The starting design was a 68-residue helical minibinder, modelled against a DUF4369 domain-containing protein from Sphingobacteriaceae. Every structure and binding outcome described here was computed rather than measured.

Target sequence: MKKNHLILICLCFLCVFNAKAQDNYQAGFAILNDGTRISGLISVYDTDPWFNQRFIYLKDSAAVAADPTKNVNAKKYTADELKYYKIGERTFTKIHYVDAENLQLKSLGSNDHLLEVLALGRINTYRFYPYPQDAFASLVSEEDVRQQIKRDHDNKLKSWKMLAQKGDDAKYRNVFDYDLQKYFEDTPEVLEKYQKGGYGNESISAKKGLAARMMSMAKKATYMPIQWESIVAAIKDYNQKNSAAK

Starting binder: SYNLDERTFRRLERILLEAYRRGSGPERARARADYNVVFRRYLFGDRAAEYFAKRGFGDLIALVRAVM

Computed backbone of the complex, before any changes:
Amino acid sequence: MKKNHLILICLCFLCVFNAKAQDNYQAGFAILNDGTRISGLISVYDTDPWFNQRFIYLKDSAAVAADPTKNVNAKKYTADELKYYKIGERTFTKIHYVDAENLQLKSLGSNDHLLEVLALGRINTYRFYPYPQDAFASLVSEEDVRQQIKRDHDNKLKSWKMLAQKGDDAKYRNVFDYDLQKYFEDTPEVLEKYQKGGYGNESISAKKGLAARMMSMAKKATYMPIQWESIVAAIKDYNQKNSAAK
Amino acid sequence: SYNLDERTFRRLERILLEAYRRGSGPERARARADYNVVFRRYLFGDRAAEYFAKRGFGDLIALVRAVM
């Protein structure tokens, strides 16, 4: 008998199973590839957002209404089956993206992800969380769990990518590593406002010499830019001013 | 279907965490490797099955199905 089978059998005999299904469900709907709309309660993975990039569990509205306890079985829908889903004002749409920093996962199947939409228009932007390569290492003690929760919060601010695509360009760029001024060059009003920090971002045009160069390098070196909401505001203003250019 | 449901994934997670806590160096390394196979299977579903079968992890998944 293989050692893995013996270990698994012994652990099953000795373990008290208290497995719990995902319990954070919020009202929304999903659109399948054929356009079918399914409304219901959708699973939200607050601490593991990469699960929502690959799939959702959905408790159908009719089934929930028929069972006042709401203890209905949820059906799994994957990125292969969905066009998009919506939870409140948040929209998650299927985006094809090959993460060059995690090429090991390229061969596991589709590089289709259900990504949160941050802005739509001539510049489309999305939130992408890289998939963990080693998810287990952080679950080995109660102290490790507490440190992992704090580290996950900090890492989500640093590790996620704001993916942007402009016009007909098929290439996605991580806005945190890209000179966003290049996207705004065709719209001087937005470019000048962005350079002056007019969206709440750091001013660029006031920085000269070594200090400005060092700050630009630090901004590119950070995994979780402090300015992400201001960047989204600039992109939305750009999209508003270019709504006919699509 | 080779897809793991959430209840099965969480049960495997607890089993493998306990194996890690009870084990020594080689046993801990195995439990960690097995968890990451199960985790990626849960993320990618049937798309991962062929990839992991090539690497000899198919036996763990088949055993879990037989126990369930």

The binder's second helix formed the middle of the interface. Its Phe39, Tyr42 and Leu43 gathered around target Phe51, while its Arg32, Tyr35, Asn36 and Arg40 followed the target stretch from Gln133 to Phe136. The first helix ran alongside, reaching target Tyr57 and Leu139, and the third lay against target Leu108. Each variant was made from the best design so far, called the parent sequence.

The first replacement was binder Leu63 to Asp, at a fourth-helix position with no steady target contact. It produced far weaker predicted binding, and no reliable bound arrangement emerged. A charge in place of leucine may have disrupted the packing of the binder's own helices.

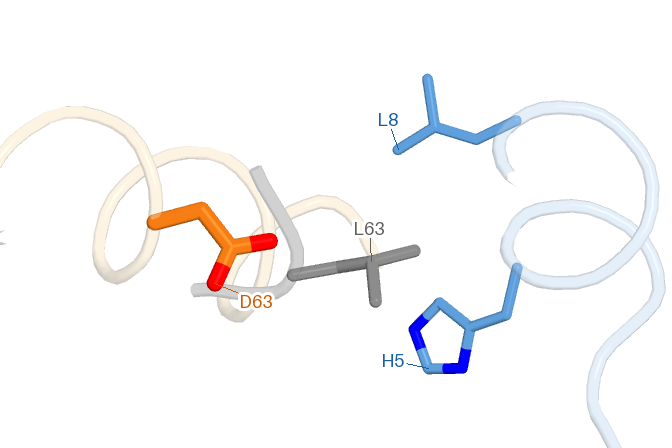
Leu63 to Asp, overlaid on the parent's pose, with the old side chain gray, the new one orange, and target His5 and Leu8 blue. Throughout, dashed lines are the polar contacts of just the one model drawn; some don't hold up in repeat predictions, and the text doesn't count them.

In the binder's first helix, Glu13 to Leu came with Arg22 to Trp. Glu13 had grazed target Leu139, and Arg22 had no regular partner on the target. This variant was predicted to bind far worse and could not be placed with confidence. Two charged residues had become greasy ones, but the contacts did not explain the loss.

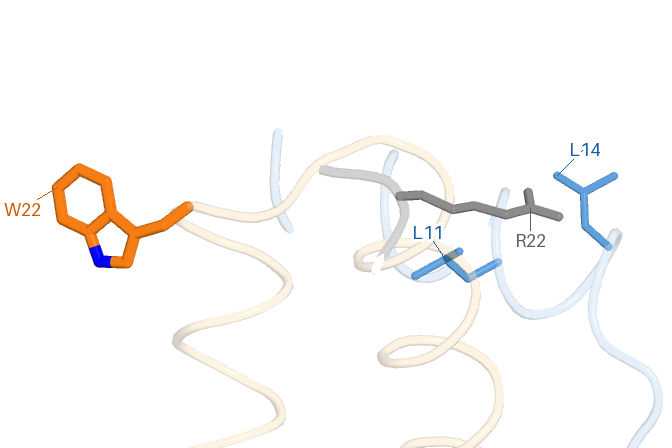
Arg22 to Trp, overlaid on the parent's pose near target Leu11 and Leu14.

Binder Tyr35 to Glu replaced a ring that rested against target Ala135 and Phe136. Judged against the parent sequence, the modelled hold was far looser. There was no dependable complex to inspect, but glutamate probably suited this nonpolar patch poorly, especially with acidic target Asp134 nearby.

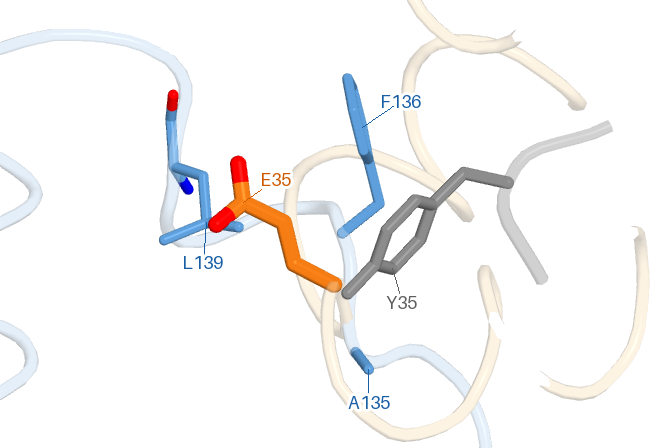
Tyr35 to Glu, overlaid on the parent's pose beside target Ala135, Phe136 and Leu139.

Binder Glu6 to Ser shortened a first-helix residue that touched target Gln22 and Tyr57, hydrogen-bonded to target Tyr45, and made a backbone hydrogen bond with Tyr57. The result was far weaker computed binding, with no settled position on the target. Serine likely lacked the reach to maintain glutamate's side-chain contacts.

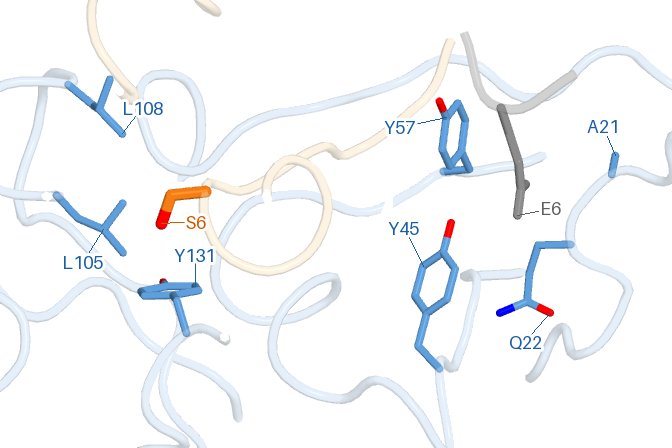
Glu6 to Ser, overlaid on the parent's pose, with target residues including Gln22, Tyr45 and Tyr57.

Binder Arg7 to Tyr was paired with Phe52 to Arg. Arg7 had no lasting target contact, while Phe52, in the third helix, leaned on target Leu108. The variant was predicted to bind about as well, and the parent sequence stayed. Neither new residue steadily touched the target, suggesting that the Phe52 contact was dispensable.

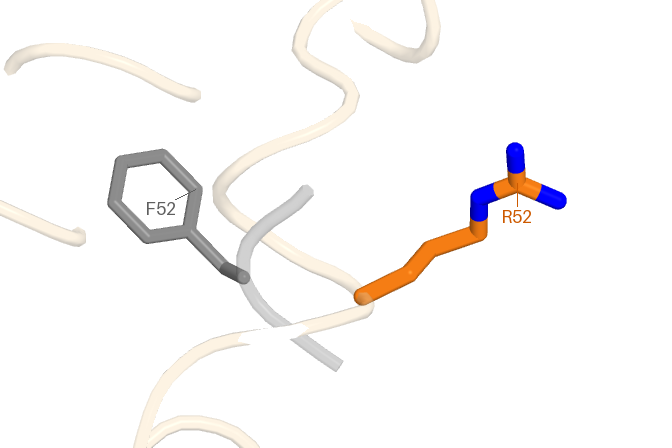
Phe52 to Arg, with the parent overlaid on the variant's pose and no target residue close enough to draw.

Next came binder Arg21 to Tyr with Tyr42 to Asn. Arg21 had only brushed target Leu139 and Val140, whereas Tyr42 nestled among target Phe51, Phe55 and Tyr57. The predicted hold was far looser than the parent's, and no trustworthy complex formed. Removing a ring from that aromatic cluster was a plausible cause, though neither replacement was tried alone.

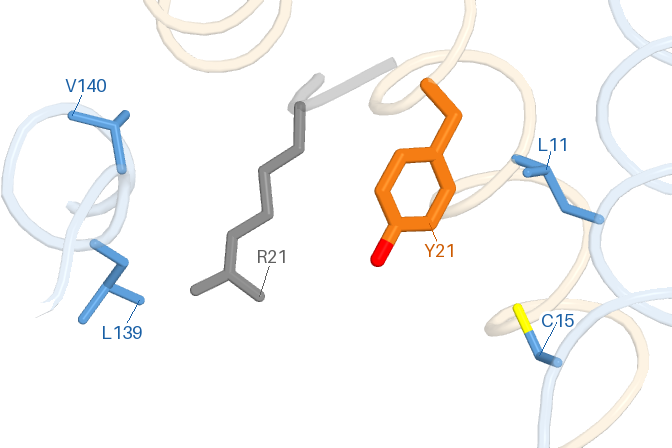
Arg21 to Tyr, overlaid on the parent's pose near target Leu11, Cys15, Leu139 and Val140.

Binder Leu4 to Tyr and Phe44 to Trp enlarged two side chains. Leu4, in a loop, had skimmed target Tyr57 and Lys76, and Phe44, in the second helix, sat against target Arg54 and Leu108. The pair produced far weaker predicted binding, with no convincing placement. Either larger ring might have crowded its neighbours.

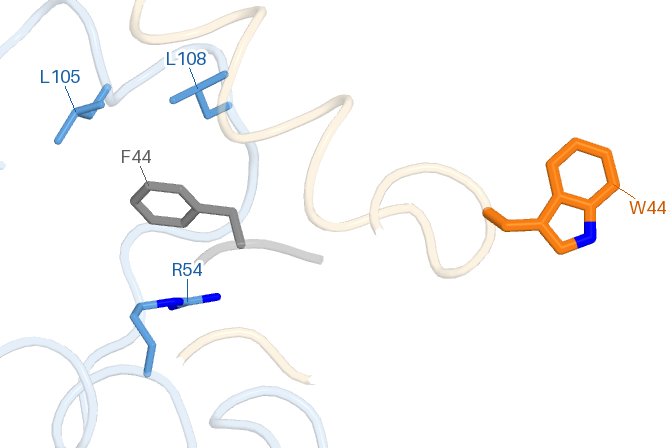
Phe44 to Trp, overlaid on the parent's pose beside target Arg54, Leu105 and Leu108.

Binder Phe39 to Leu and Leu43 to Gly trimmed two residues touching target Phe51. Phe39 also met target Pro132 and Ala135, and Leu43 met target Arg54 and Tyr131. This variant was computed to bind far worse, and its position was uncertain. The pair probably hollowed out the nonpolar centre of the interface, and glycine may also have destabilized the helix.

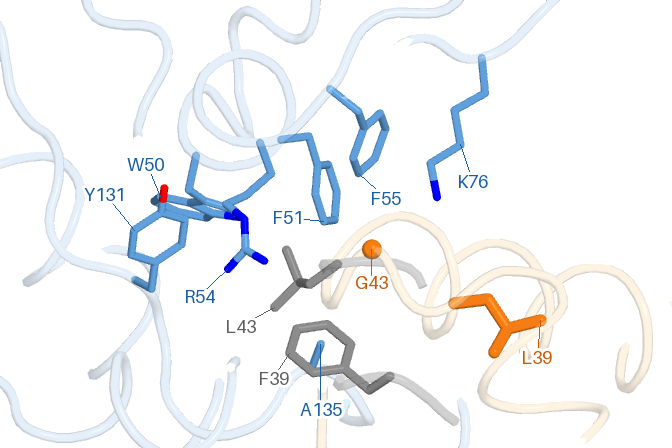
Phe39 to Leu and Leu43 to Gly, with target residues including Trp50, Phe51, Arg54 and Tyr131.

Back in the binder's first helix, Phe9 to Leu accompanied Leu16 to Arg. Phe9 had rested on target Phe51, while Leu16 had no consistent target contact. Compared with the parent sequence, the expected hold was far looser, with no clear way of docking. Losing the aromatic contact could have been responsible, as could putting a charge where leucine may have supported the fold.

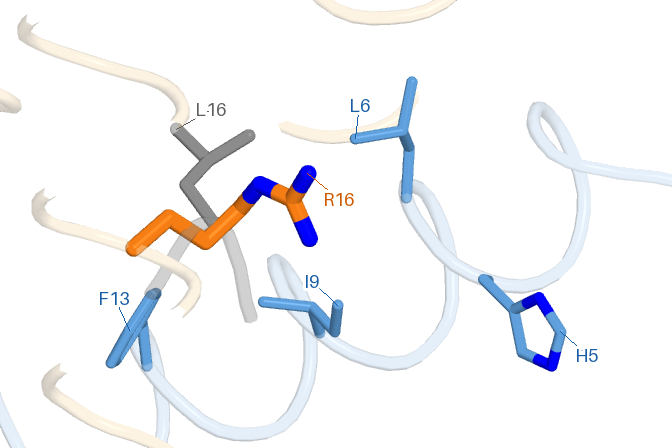
Leu16 to Arg, with target His5, Leu6, Ile9 and Phe13.

Binder Arg10 to Asn was combined with Arg32 to Pro. Arg10 had lightly touched target Tyr45 and Phe51, and Arg32 formed a salt bridge with target Asp134 while lying against Phe136. Together they gave far weaker modelled binding and no reliable complex. Proline cannot form that bridge and tends to break helices, making it the likelier, though unproven, cause.

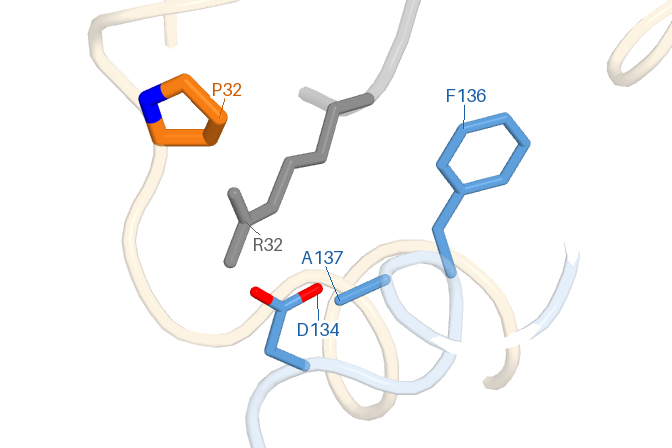
Arg32 to Pro, overlaid on the parent's pose beside target Asp134, Phe136 and Ala137.

Binder Arg11 to Lys, in the first helix, came with Met68 to Gln, at the chain's end. Neither original residue had steady contact with the target. The variant was predicted to bind better and became the parent sequence. The new residues also stayed off the interface. Elsewhere, binder Arg40 settled against target Gln133, and binder Phe52 lost its contact with target Leu108. These shifts did not clearly explain the gain, and neither replacement could be credited alone.

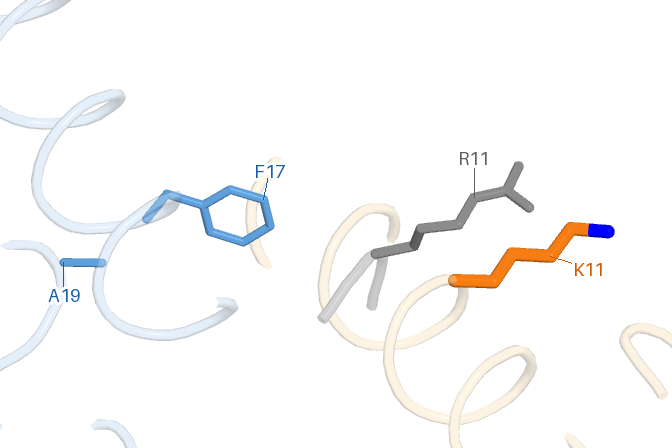
Arg11 to Lys, with target Phe17 and Ala19.

Binder Ile61 to Leu changed a fourth-helix residue with no regular target partner. The computed hold was neither firmer nor looser than the new parent's, and the replacement was not kept. Leu61 also stayed clear of the target, while binder Glu6 picked up contact with target Gln22 and binder Arg40 stopped resting against target Gln133. The fold presumably accommodated either of these similar side chains.

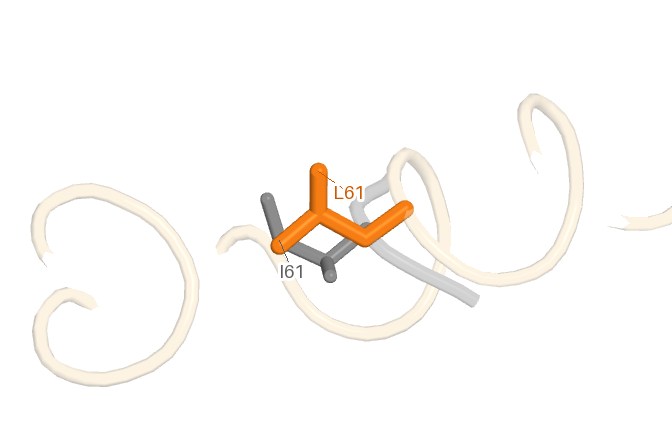
Ile61 to Leu, with no target residue close enough to draw.

Binder Arg41 to Ile altered a second-helix residue that sat between interface positions but made no steady target contact itself. It produced far tighter predicted binding and was carried forward. Ile41 did not engage the target either, but binder Asn3 gained a hydrogen bond to target Lys76, and binder Arg40 came to rest on target Leu108. The benefit was probably indirect, perhaps through better internal packing that steadied the binding helix.

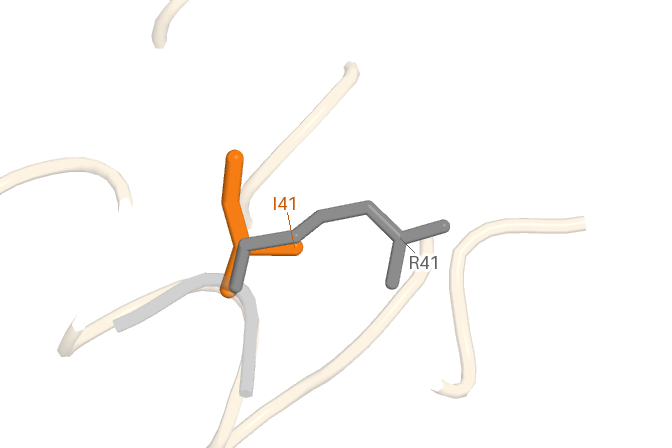
Arg41 to Ile, with no target residue near enough to show.

Binder Asn36 to Tyr replaced a residue that hydrogen-bonded to target Asp134 and to the backbone of target Ala135 and Phe136. The variant was predicted to bind worse and was set aside. Tyr36 instead hydrogen-bonded to target Gln104 and lay against target Gln133, while binder Arg40 lost both its packing and its hydrogen bond with Gln133. The bulky ring apparently could not reproduce asparagine's close polar fit and may have displaced the arginine.

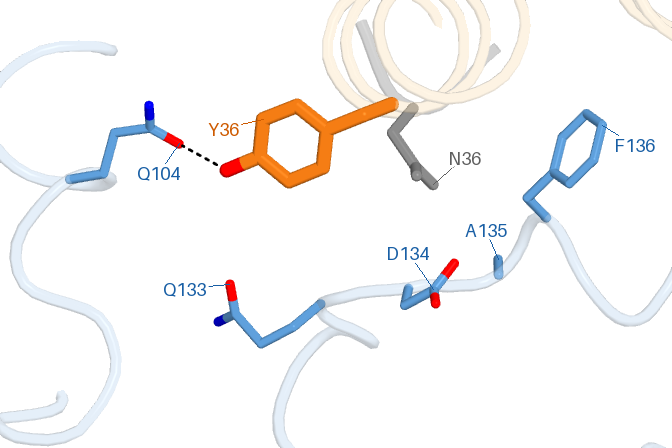
Asn36 to Tyr, with target Gln104, Gln133, Asp134, Ala135 and Phe136.

Binder Tyr20 to Met was paired with Leu43 to Ile. Tyr20, in the first helix, had leaned on target Phe136, and Leu43 touched target Phe51, Arg54 and Tyr131. The modelled hold was far looser, so the parent sequence stayed. The binder shifted, with Met20 meeting target Val145 instead. Ile43 kept leucine's neighbours but lost the backbone hydrogen bond to target Arg54. Binder Arg32 lost its salt bridge, and binder Glu13 and Leu17 left target Leu139, while new contacts formed with target Phe13, Ala21 and Gln22. Either the missing ring or isoleucine's branching close to the backbone could have prompted the shift.

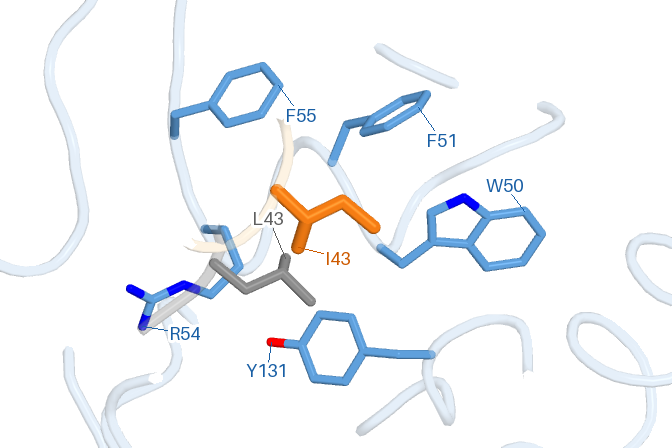
Leu43 to Ile, with target Trp50, Phe51, Arg54, Phe55 and Tyr131.

The best design overall carried Arg11 to Lys, Arg41 to Ile and Met68 to Gln. It was predicted to bind far better than the start, with a confidently modelled interface, although none of its replacements steadily touched the target.

Final binder: SYNLDERTFRKLERILLEAYRRGSGPERARARADYNVVFRIYLFGDRAAEYFAKRGFGDLIALVRAVQ

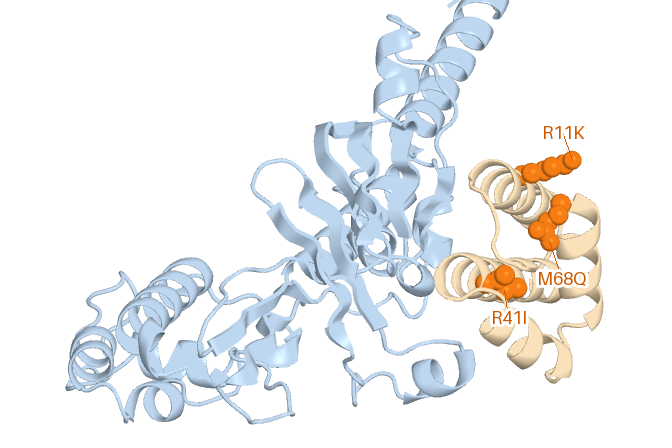
The whole final complex, with the target pale blue, the binder pale orange, and side chains that differ from the start as orange spheres.

For this target, the predictions favored a nonpolar centre: aromatic rings at binder positions 9, 39 and 42 and leucine at 43, all around target Phe51, with binder Phe44 against target Arg54 and Leu108. They also favored tyrosines at binder positions 20 and 35 against target Phe136. Polar contacts completed the fit, with binder Asn36 and Arg40 bonding to the target's backbone, binder Arg32 pairing with target Asp134, and binder Glu6 lying against target Tyr57. Single replacements supported Glu6, Tyr35 and Asn36 most directly, while the case for the others rested on contacts or paired changes.

The predictions argued against shrinking the central side chains, shortening binder position 6, adding bulk at 36, or putting an acid at 35 or 63, and probably against proline in the second helix. They favored keeping the binding face intact and adjusting the residues behind it, most clearly with a nonpolar isoleucine at binder position 41.